The target is glyceraldehyde 3-phosphate phosphatase from an archaeon, and the sequence shown may be one domain of it. The binder is a nanobody, a single antibody domain that makes most of its contacts through three loops, CDR1, CDR2 and CDR3, with help from the framework between them. Numbering runs sequentially along each chain.

Target sequence: MFNMNGLDGVKGVLFDCYKTLIDIKTDESSTKTYEPISRWLMYHGVKIAPDELMREYKWRCKEELDRRWERHSELKVEEIFSQICHQHASWPINDLTIGIEAARIFRSASLRRLQAFPQSLRMLQALNGYPLGIVSNGQRVFSELELKHLGLHDYFKFVIFSSDFGYKKPDGRIFLAGAQYLGLRPEEILYIGDSYENDINPSRGLGMKAMHINDAWKCFSSG

Starting nanobody: EVQLVESGGGLVQAGGSLGLSCSASGLTVSTNYMGWYRQAPGKQREFVARILDKGSTYYADTVKGRFTISRDNAKNTVYLQMNSLKPEDTAVYYCSSFDRDDNLYWGQGTLVTVSS

The structures and the outcomes below are all computed by a prediction model, not measured, and real binding may differ.

The site is a helical surface on the target, rich in charge. Acidic Glu52, Glu56, Glu63 and Asp66 sit among basic Arg55, Lys58, Lys62 and Arg67, with Trp59 as a large aromatic patch and Gln87 and His88 at one edge. In the starting pose, the binder's Tyr33 and Phe98 lie against target Arg55 and Trp59, its Arg50 pairs with target Glu56, and its Asp53 pairs with target Arg55. Framework Arg45 pairs with target Asp66. This start is the first working design, and each variant is compared with whichever design holds that place at the time.

Problem: Tyr59→His/Phe98→Leu changes one residue in CDR2 and one in CDR3. Both substitutions replace an aromatic side chain with a smaller one. What happens to the predicted affinity?

Solution: It falls, and the start remains the working design. Phe98 packs on target Arg55, Lys58 and Trp59, and its backbone hydrogen-bonds to Arg55, while Tyr59 only grazes Gln87. The model finds no reliable placement for the variant. Leu is smaller than Phe and has no ring, so it probably fills the space beside Trp59 less well, though the pair doesn't show which substitution matters more.

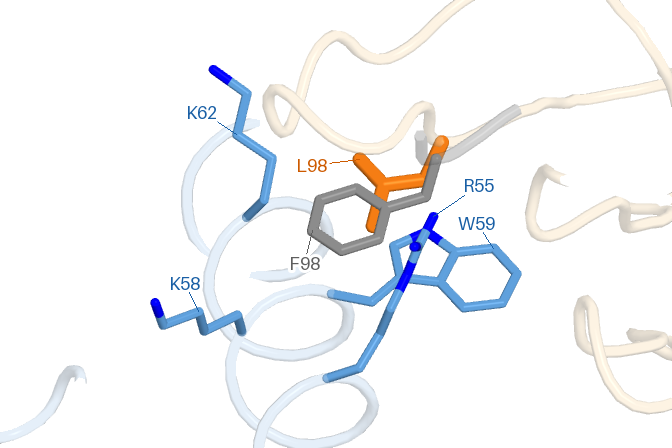
Phe98→Leu beside target Arg55, Lys58, Trp59 and Lys62, with the old side chain in gray, the new one in orange and the target's residues in blue. Here and below, any dashes link polar atoms that lie close in one sampled model; a bond that most other predictions lack is treated as absent in the text.

Problem: Tyr33→Asn/Asp53→Lys acts on CDR1 and CDR2. An aromatic residue becomes a small polar one, and an acid becomes a base. Does the variant score above or below the working design?

Solution: Below, so neither substitution is kept. Tyr33 lies against target Arg55 and Trp59, and Asp53 forms a salt bridge with Arg55. With both replaced, the predicted pose is no longer trustworthy. A likely reason is that Lys53 brings a positive charge towards the positive Arg55, where Asp53 brought a negative one.

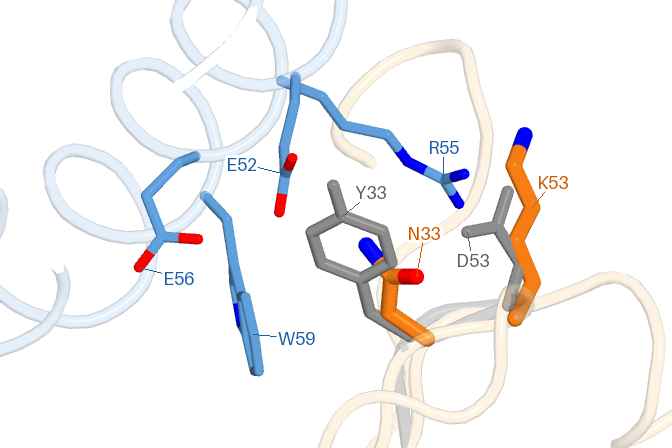
Tyr33→Asn and Asp53→Lys, laid onto the earlier design's pose, near target Glu52, Arg55, Glu56 and Trp59.

Problem: Arg50→Leu/Phe98→Gly removes a charge from CDR2 and a whole aromatic side chain from CDR3. How does the variant compare?

Solution: It scores below the working design, which stays unchanged. Arg50 pairs with target Glu56 and packs on Trp59, despite lying near the like-charged Arg60, and Phe98 covers Arg55, Lys58 and Trp59. The variant has no dependable pose. Leu50 can't form a salt bridge and Gly98 has no side chain to pack, so both losses plausibly contribute.

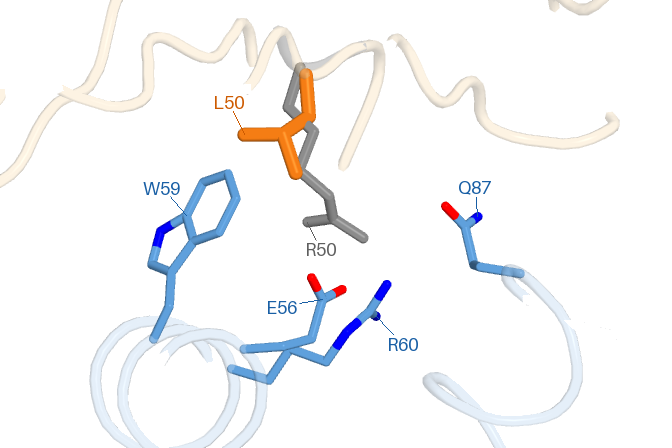
Arg50→Leu, laid onto the earlier design's pose, near target Glu56, Trp59, Arg60 and Gln87.

Problem: Arg50→Gln/Asp99→Leu keeps a polar side chain in CDR2 but drops its charge, and turns an acid in CDR3 into a greasy residue. Where does the predicted affinity go?

Solution: Down again, and the start stays in place. The old Arg50 has its salt bridge with target Glu56, whereas Asp99 has only a marginal contact with Arg55. The model can't settle on a pose for the variant. Gln could still hydrogen-bond, but it carries no charge to answer Glu56, which may be what the site misses.

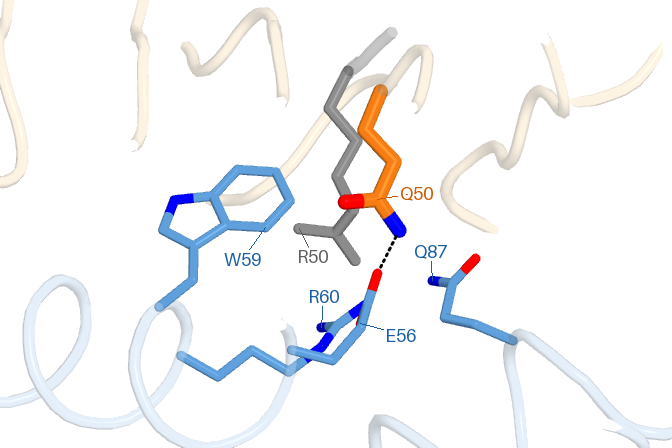
Arg50→Gln near target Glu56, Trp59, Arg60 and Gln87.

Problem: Phe98→Trp/Asp99→Glu is a gentler pair in CDR3. The aromatic residue grows, and the acid lengthens while keeping its charge. Is the working design improved?

Solution: No, the variant scores lower and is dropped. Phe98 has its packing on Arg55, Lys58 and Trp59 of the target, and Asp99 touches Arg55 only lightly. No confident arrangement emerges for the new pair. Trp may simply be too bulky for the space Phe occupies, but the contacts don't settle this.

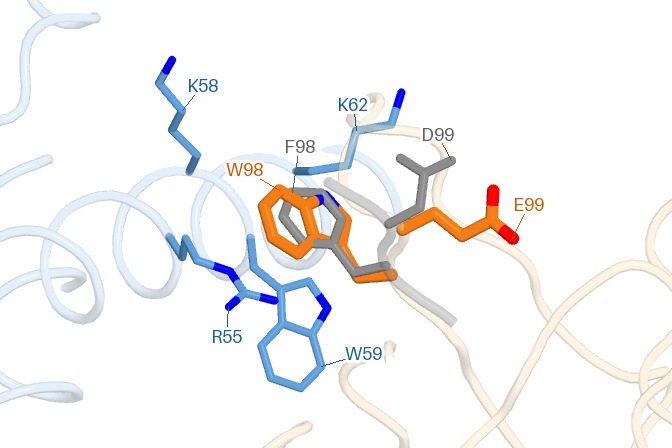
Phe98→Trp and Asp99→Glu near target Arg55, Lys58, Trp59 and Lys62.

Problem: Asp53→Gly/Phe98→Ile strips the side chain from a CDR2 position and swaps an aromatic for a branched aliphatic residue in CDR3. Above, below or level?

Solution: Roughly level, which isn't enough to replace the working design. The binder is now predicted to sit differently on the target. Asp53's salt bridge with Arg55 gives way to a hydrogen bond from the backbone of Gly53 to target Asp95, and Ile98 packs on target Pro92 and Ile93 instead of Arg55, Lys58 and Trp59. Greasy Ile plausibly suits those two nonpolar neighbors, but this says little about the original site.

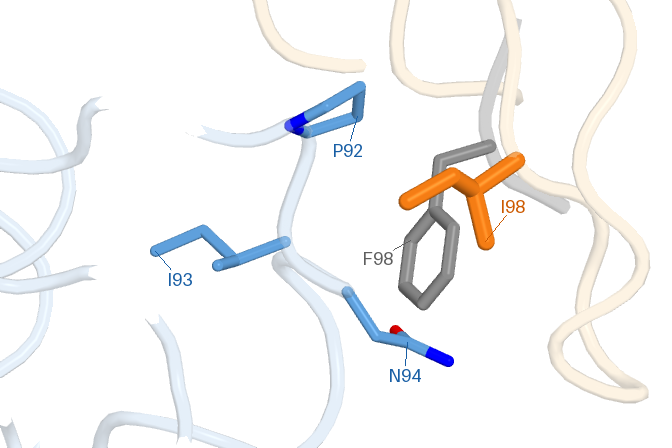
Phe98→Ile near target Pro92, Ile93 and Asn94, with the old binder laid onto the new pose.

Problem: Gly35→Val/Asp53→Glu adds a small hydrophobic side chain in CDR1 and lengthens an acid in CDR2 by one carbon. What does the pair do?

Solution: The predicted affinity rises by a wide margin, and both substitutions carry forward into a new working design. Gly35 has no steady contact with the target, while Val35 packs on Trp59. Glu53 keeps the salt bridge with Arg55 that Asp53 had. Elsewhere, Tyr33 gains a hydrogen bond to Glu56, Arg45 a salt bridge with Glu63, and Phe47 packing on Trp59, against a few contacts lost. The extra nonpolar surface against Trp59 probably helps, though the two substitutions aren't separated.

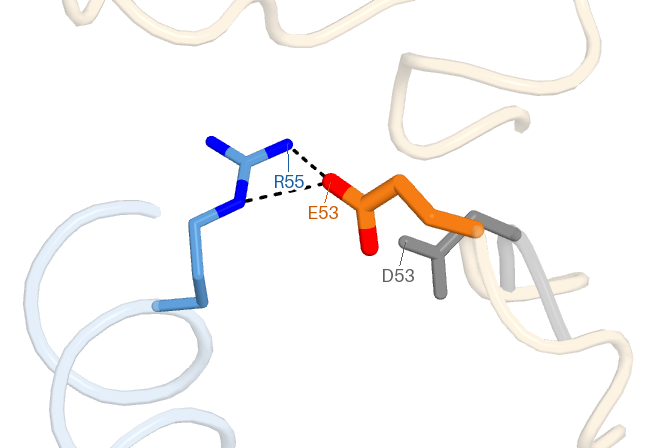
Asp53→Glu near target Arg55.

Problem: Val35→Met/Phe98→Trp enlarges two hydrophobic side chains, one in CDR1 and one in CDR3. Does more bulk raise the score?

Solution: It scores below the working design, so Val35 and Phe98 stay. Met35 still packs on target Trp59, and Trp98 still packs on Arg55, Lys58, Trp59 and Lys62. What disappears is elsewhere: Arg45 loses its salt bridges with Glu63 and Asp66, and Phe47 leaves Trp59. The added bulk may push the binder slightly out of place, at a cost that a few new hydrogen bonds don't repay.

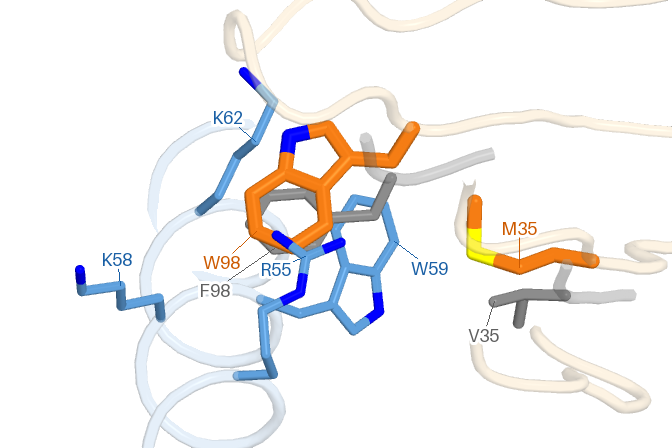
Val35→Met and Phe98→Trp near target Arg55, Lys58, Trp59 and Lys62.

Problem: Tyr33→His/Arg50→Thr shrinks an aromatic residue in CDR1 and replaces a long basic one in CDR2 with a short neutral one. What follows?

Solution: A large fall in predicted affinity, with the working design unchanged. Tyr33 packs on target Arg55, Glu56 and Trp59 and hydrogen-bonds to Glu56. Arg50 pairs with Glu56, packs on Trp59 and hydrogen-bonds to Gln87 and His88. The variant is left without a convincing pose. Thr is too short and has no charge to replace Arg's salt bridge, which probably accounts for part of the drop.

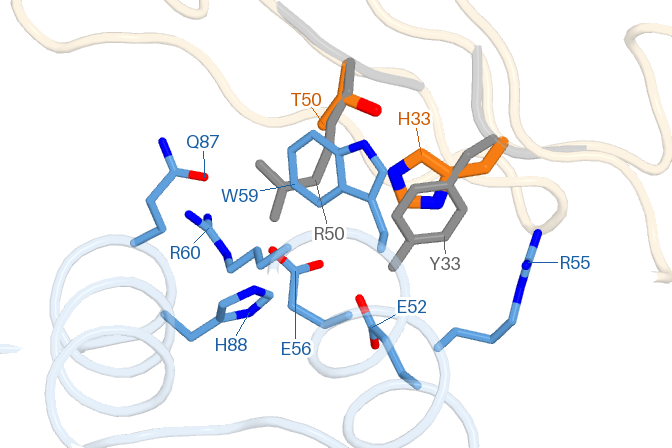
Tyr33→His and Arg50→Thr, laid onto the earlier design's pose, near target Glu52, Arg55, Glu56, Trp59, Arg60, Gln87 and His88.

Problem: Leu52→Arg/Tyr58→Pro places a base at one CDR2 position and a rigid, nonpolar ring at another. Does the variant move ahead?

Solution: It falls far below the working design and is set aside. The binder's Leu52 packs on the target's Glu52, while Tyr58 hydrogen-bonds to that same Glu52 and packs on His88. The model offers no firm pose for the replacements. Pro58 can't make the side-chain hydrogen bond that Tyr58 makes, a possible part of the loss. The contacts don't explain why Arg52, opposite in charge to Glu52, fails to compensate.

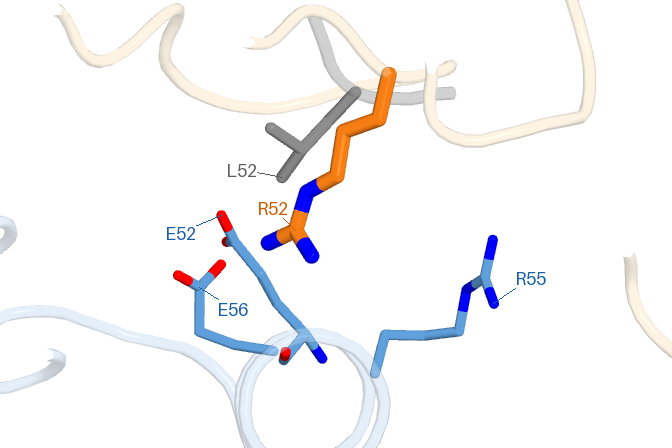
Leu52→Arg, laid onto the earlier design's pose, near target Glu52, Arg55 and Glu56.

Problem: Leu52→Thr/Tyr59→Ser makes two CDR2 positions smaller, and the first of them more polar. Which way does the score move?

Solution: Above the working design, so Thr52 and Ser59 are both kept. The direct contacts actually thin out. Leu52's packing on target Glu52 becomes a faint touch on Glu56, and the backbone hydrogen bond from position 59 to Gln87 is gone. Arg50 also gives up hydrogen bonds to Gln87 and His88, but no longer sits close to like-charged Arg60, and Tyr58 now packs on Gln87. Easing that repulsion may help, yet the contacts don't fully account for the gain.

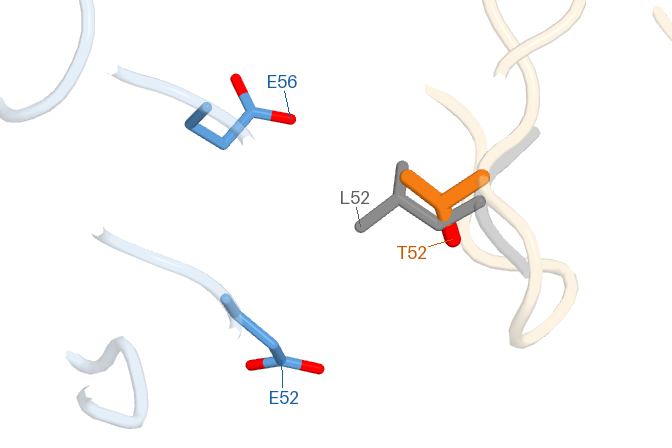
Leu52→Thr near target Glu52 and Glu56.

Problem: Tyr33→Asp/Leu104→Ile trades an aromatic residue for an acid in CDR1 and one aliphatic residue for its isomer in CDR3. How does the pair fare?

Solution: Its predicted affinity falls steeply, and neither substitution is carried on. Tyr33 packs on target Arg55, Glu56 and Trp59 and hydrogen-bonds to Glu56, while Leu104 packs on Lys62 and Asp66. The variant's pose can't be relied on. Asp33 would bring a negative charge near negative Glu56, a plausible source of trouble. The effect of Ile104 can't be separated out.

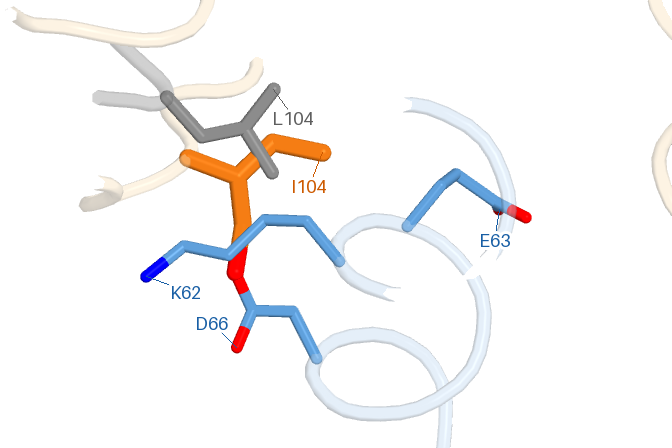
Leu104→Ile near target Lys62, Glu63 and Asp66.

Problem: Phe98→Gln/Leu104→Trp puts a polar chain where CDR3 has an aromatic one, and a large aromatic where it has an aliphatic one. Better or worse?

Solution: Much worse, and the working design stands. Phe98 packs across Arg55, Lys58, Trp59 and Lys62 of the target, and Leu104 packs on Lys62 and Asp66. After the change, no pose is predicted with confidence. Gln is polar and has no ring, so it's probably a poor partner for Trp59, while Trp104 may be oversized.

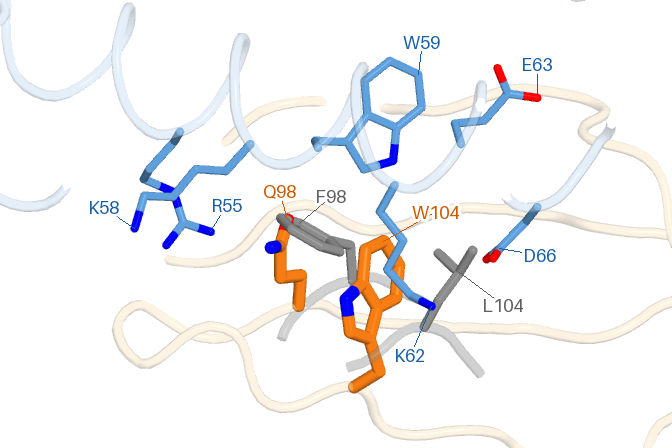
Phe98→Gln and Leu104→Trp near target Arg55, Lys58, Trp59, Lys62, Glu63 and Asp66.

Problem: Tyr33→Phe/Phe98→Trp keeps both positions aromatic. The CDR1 residue loses only its hydroxyl, and the CDR3 residue gets bigger. Is that close enough?

Solution: Not by the prediction, which places the variant below the working design. Trp98 keeps every contact of Phe98, including the backbone hydrogen bond to Arg55. Phe33 still packs on target Arg55 and Trp59 but loses the hydrogen bond to Glu56, as expected without a hydroxyl. Val35 also loses its packing on Trp59, and Trp106 its hydrogen bond to Asp66. The missing hydroxyl is a likely contributor, not a proven one.

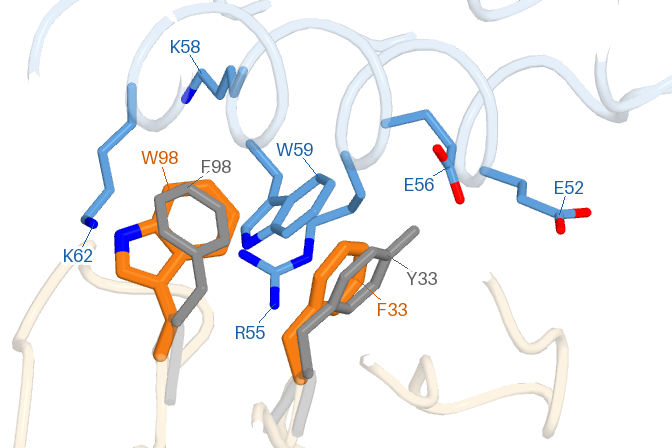
Tyr33→Phe and Phe98→Trp near target Glu52, Arg55, Glu56, Lys58, Trp59 and Lys62.

Problem: Tyr58→Lys/Arg100→Leu adds a positive charge in CDR2 and removes one from CDR3. What is the net effect?

Solution: The variant scores above the working design, and Lys58 and Leu100 are carried forward. Tyr58 packs on target Gln87. Lys58 does too, adding packing on His88 and a side-chain hydrogen bond to the backbone of Gln87. Arg100 scarcely meets Arg55, whereas Leu100 packs on it. Removing a positive charge near positive Arg55 probably helps, although the two substitutions are tested only together.

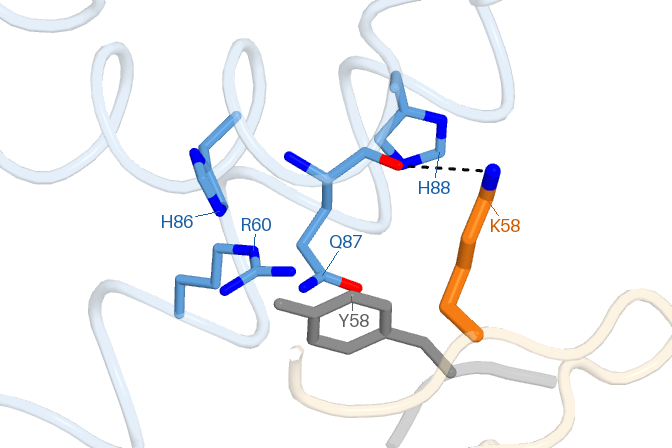
Tyr58→Lys near target Arg60, His86, Gln87 and His88.

Problem: Val35→Gly/Phe98→Arg returns the CDR1 position to its original residue and puts a long basic chain in CDR3. What does the model predict?

Solution: A severe drop, so Val35 and Phe98 remain. Val35 packs on target Trp59, and Phe98 packs on Arg55, Lys58, Trp59 and Lys62. The variant has no well-defined pose. Gly35 offers no side chain for Trp59, and Arg98 would probably be repelled by the three basic residues around it.

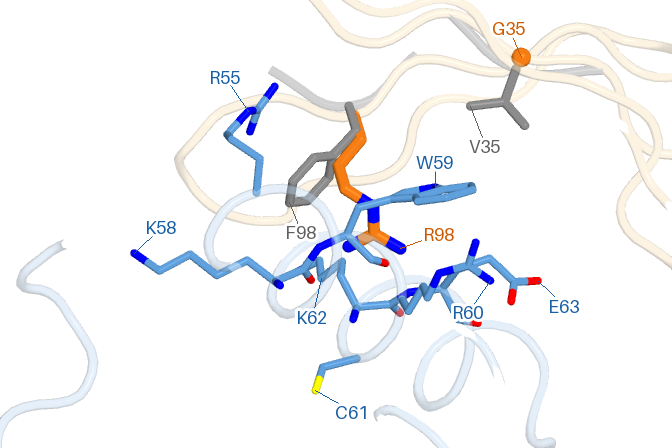
Val35→Gly and Phe98→Arg, laid onto the earlier design's pose, near target Arg55, Lys58, Trp59, Arg60, Cys61, Lys62 and Glu63.

The best design overall is therefore the one carrying Gly35→Val, Leu52→Thr, Asp53→Glu, Tyr58→Lys, Tyr59→Ser and Arg100→Leu. It scores far above the start, and its interface is predicted with confidence.

Final nanobody: EVQLVESGGGLVQAGGSLGLSCSASGLTVSTNYMVWYRQAPGKQREFVARITEKGSTKSADTVKGRFTISRDNAKNTVYLQMNSLKPEDTAVYYCSSFDLDDNLYWGQGTLVTVSS

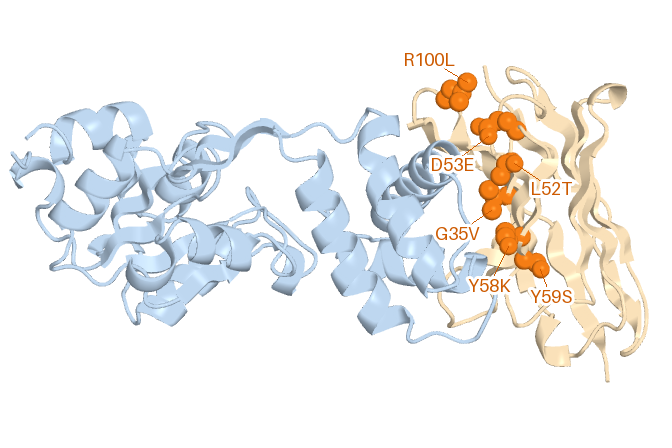
The whole final complex, with the target in pale blue, the binder in pale orange and the side chains that differ from the start as orange spheres.

What does this target want from a binder? The predictions favor an aromatic center with matched charges around it. At position 98, Phe serves best against target Trp59 and its basic neighbors. Leu, Gly, Trp, Gln and Arg all come in variants that score lower, and Ile only draws level in a different pose. At position 33, Tyr combines packing with a hydrogen bond to Glu56, and variants with Asn, His, Asp or Phe all fall. Position 35 favors a modest hydrophobic side chain: Val arrives with a large gain, while variants with Met or Gly lose ground.

Charge needs equal care. Position 50 favors Arg, which pairs with target Glu52 and Glu56 in the final design, and its neutral replacements all appear in weaker variants. Position 53 favors an acid facing Arg55, and Lys is best avoided there. Framework Arg45 answers Glu63 and Asp66. Near Arg55, Leu100 looks preferable to a base, and at the Gln87 edge Lys58 looks useful while Pro58 doesn't. Leu104, packed on Lys62, Glu63 and Asp66, is best left alone, as variants with Ile or Trp there do badly.

Some doubt remains throughout, because every variant changes two positions at once. The case is firmest where several different partners point the same way, as at positions 98, 33 and 50. It is weakest for Thr52 and Ser59, whose gain the contacts only partly explain.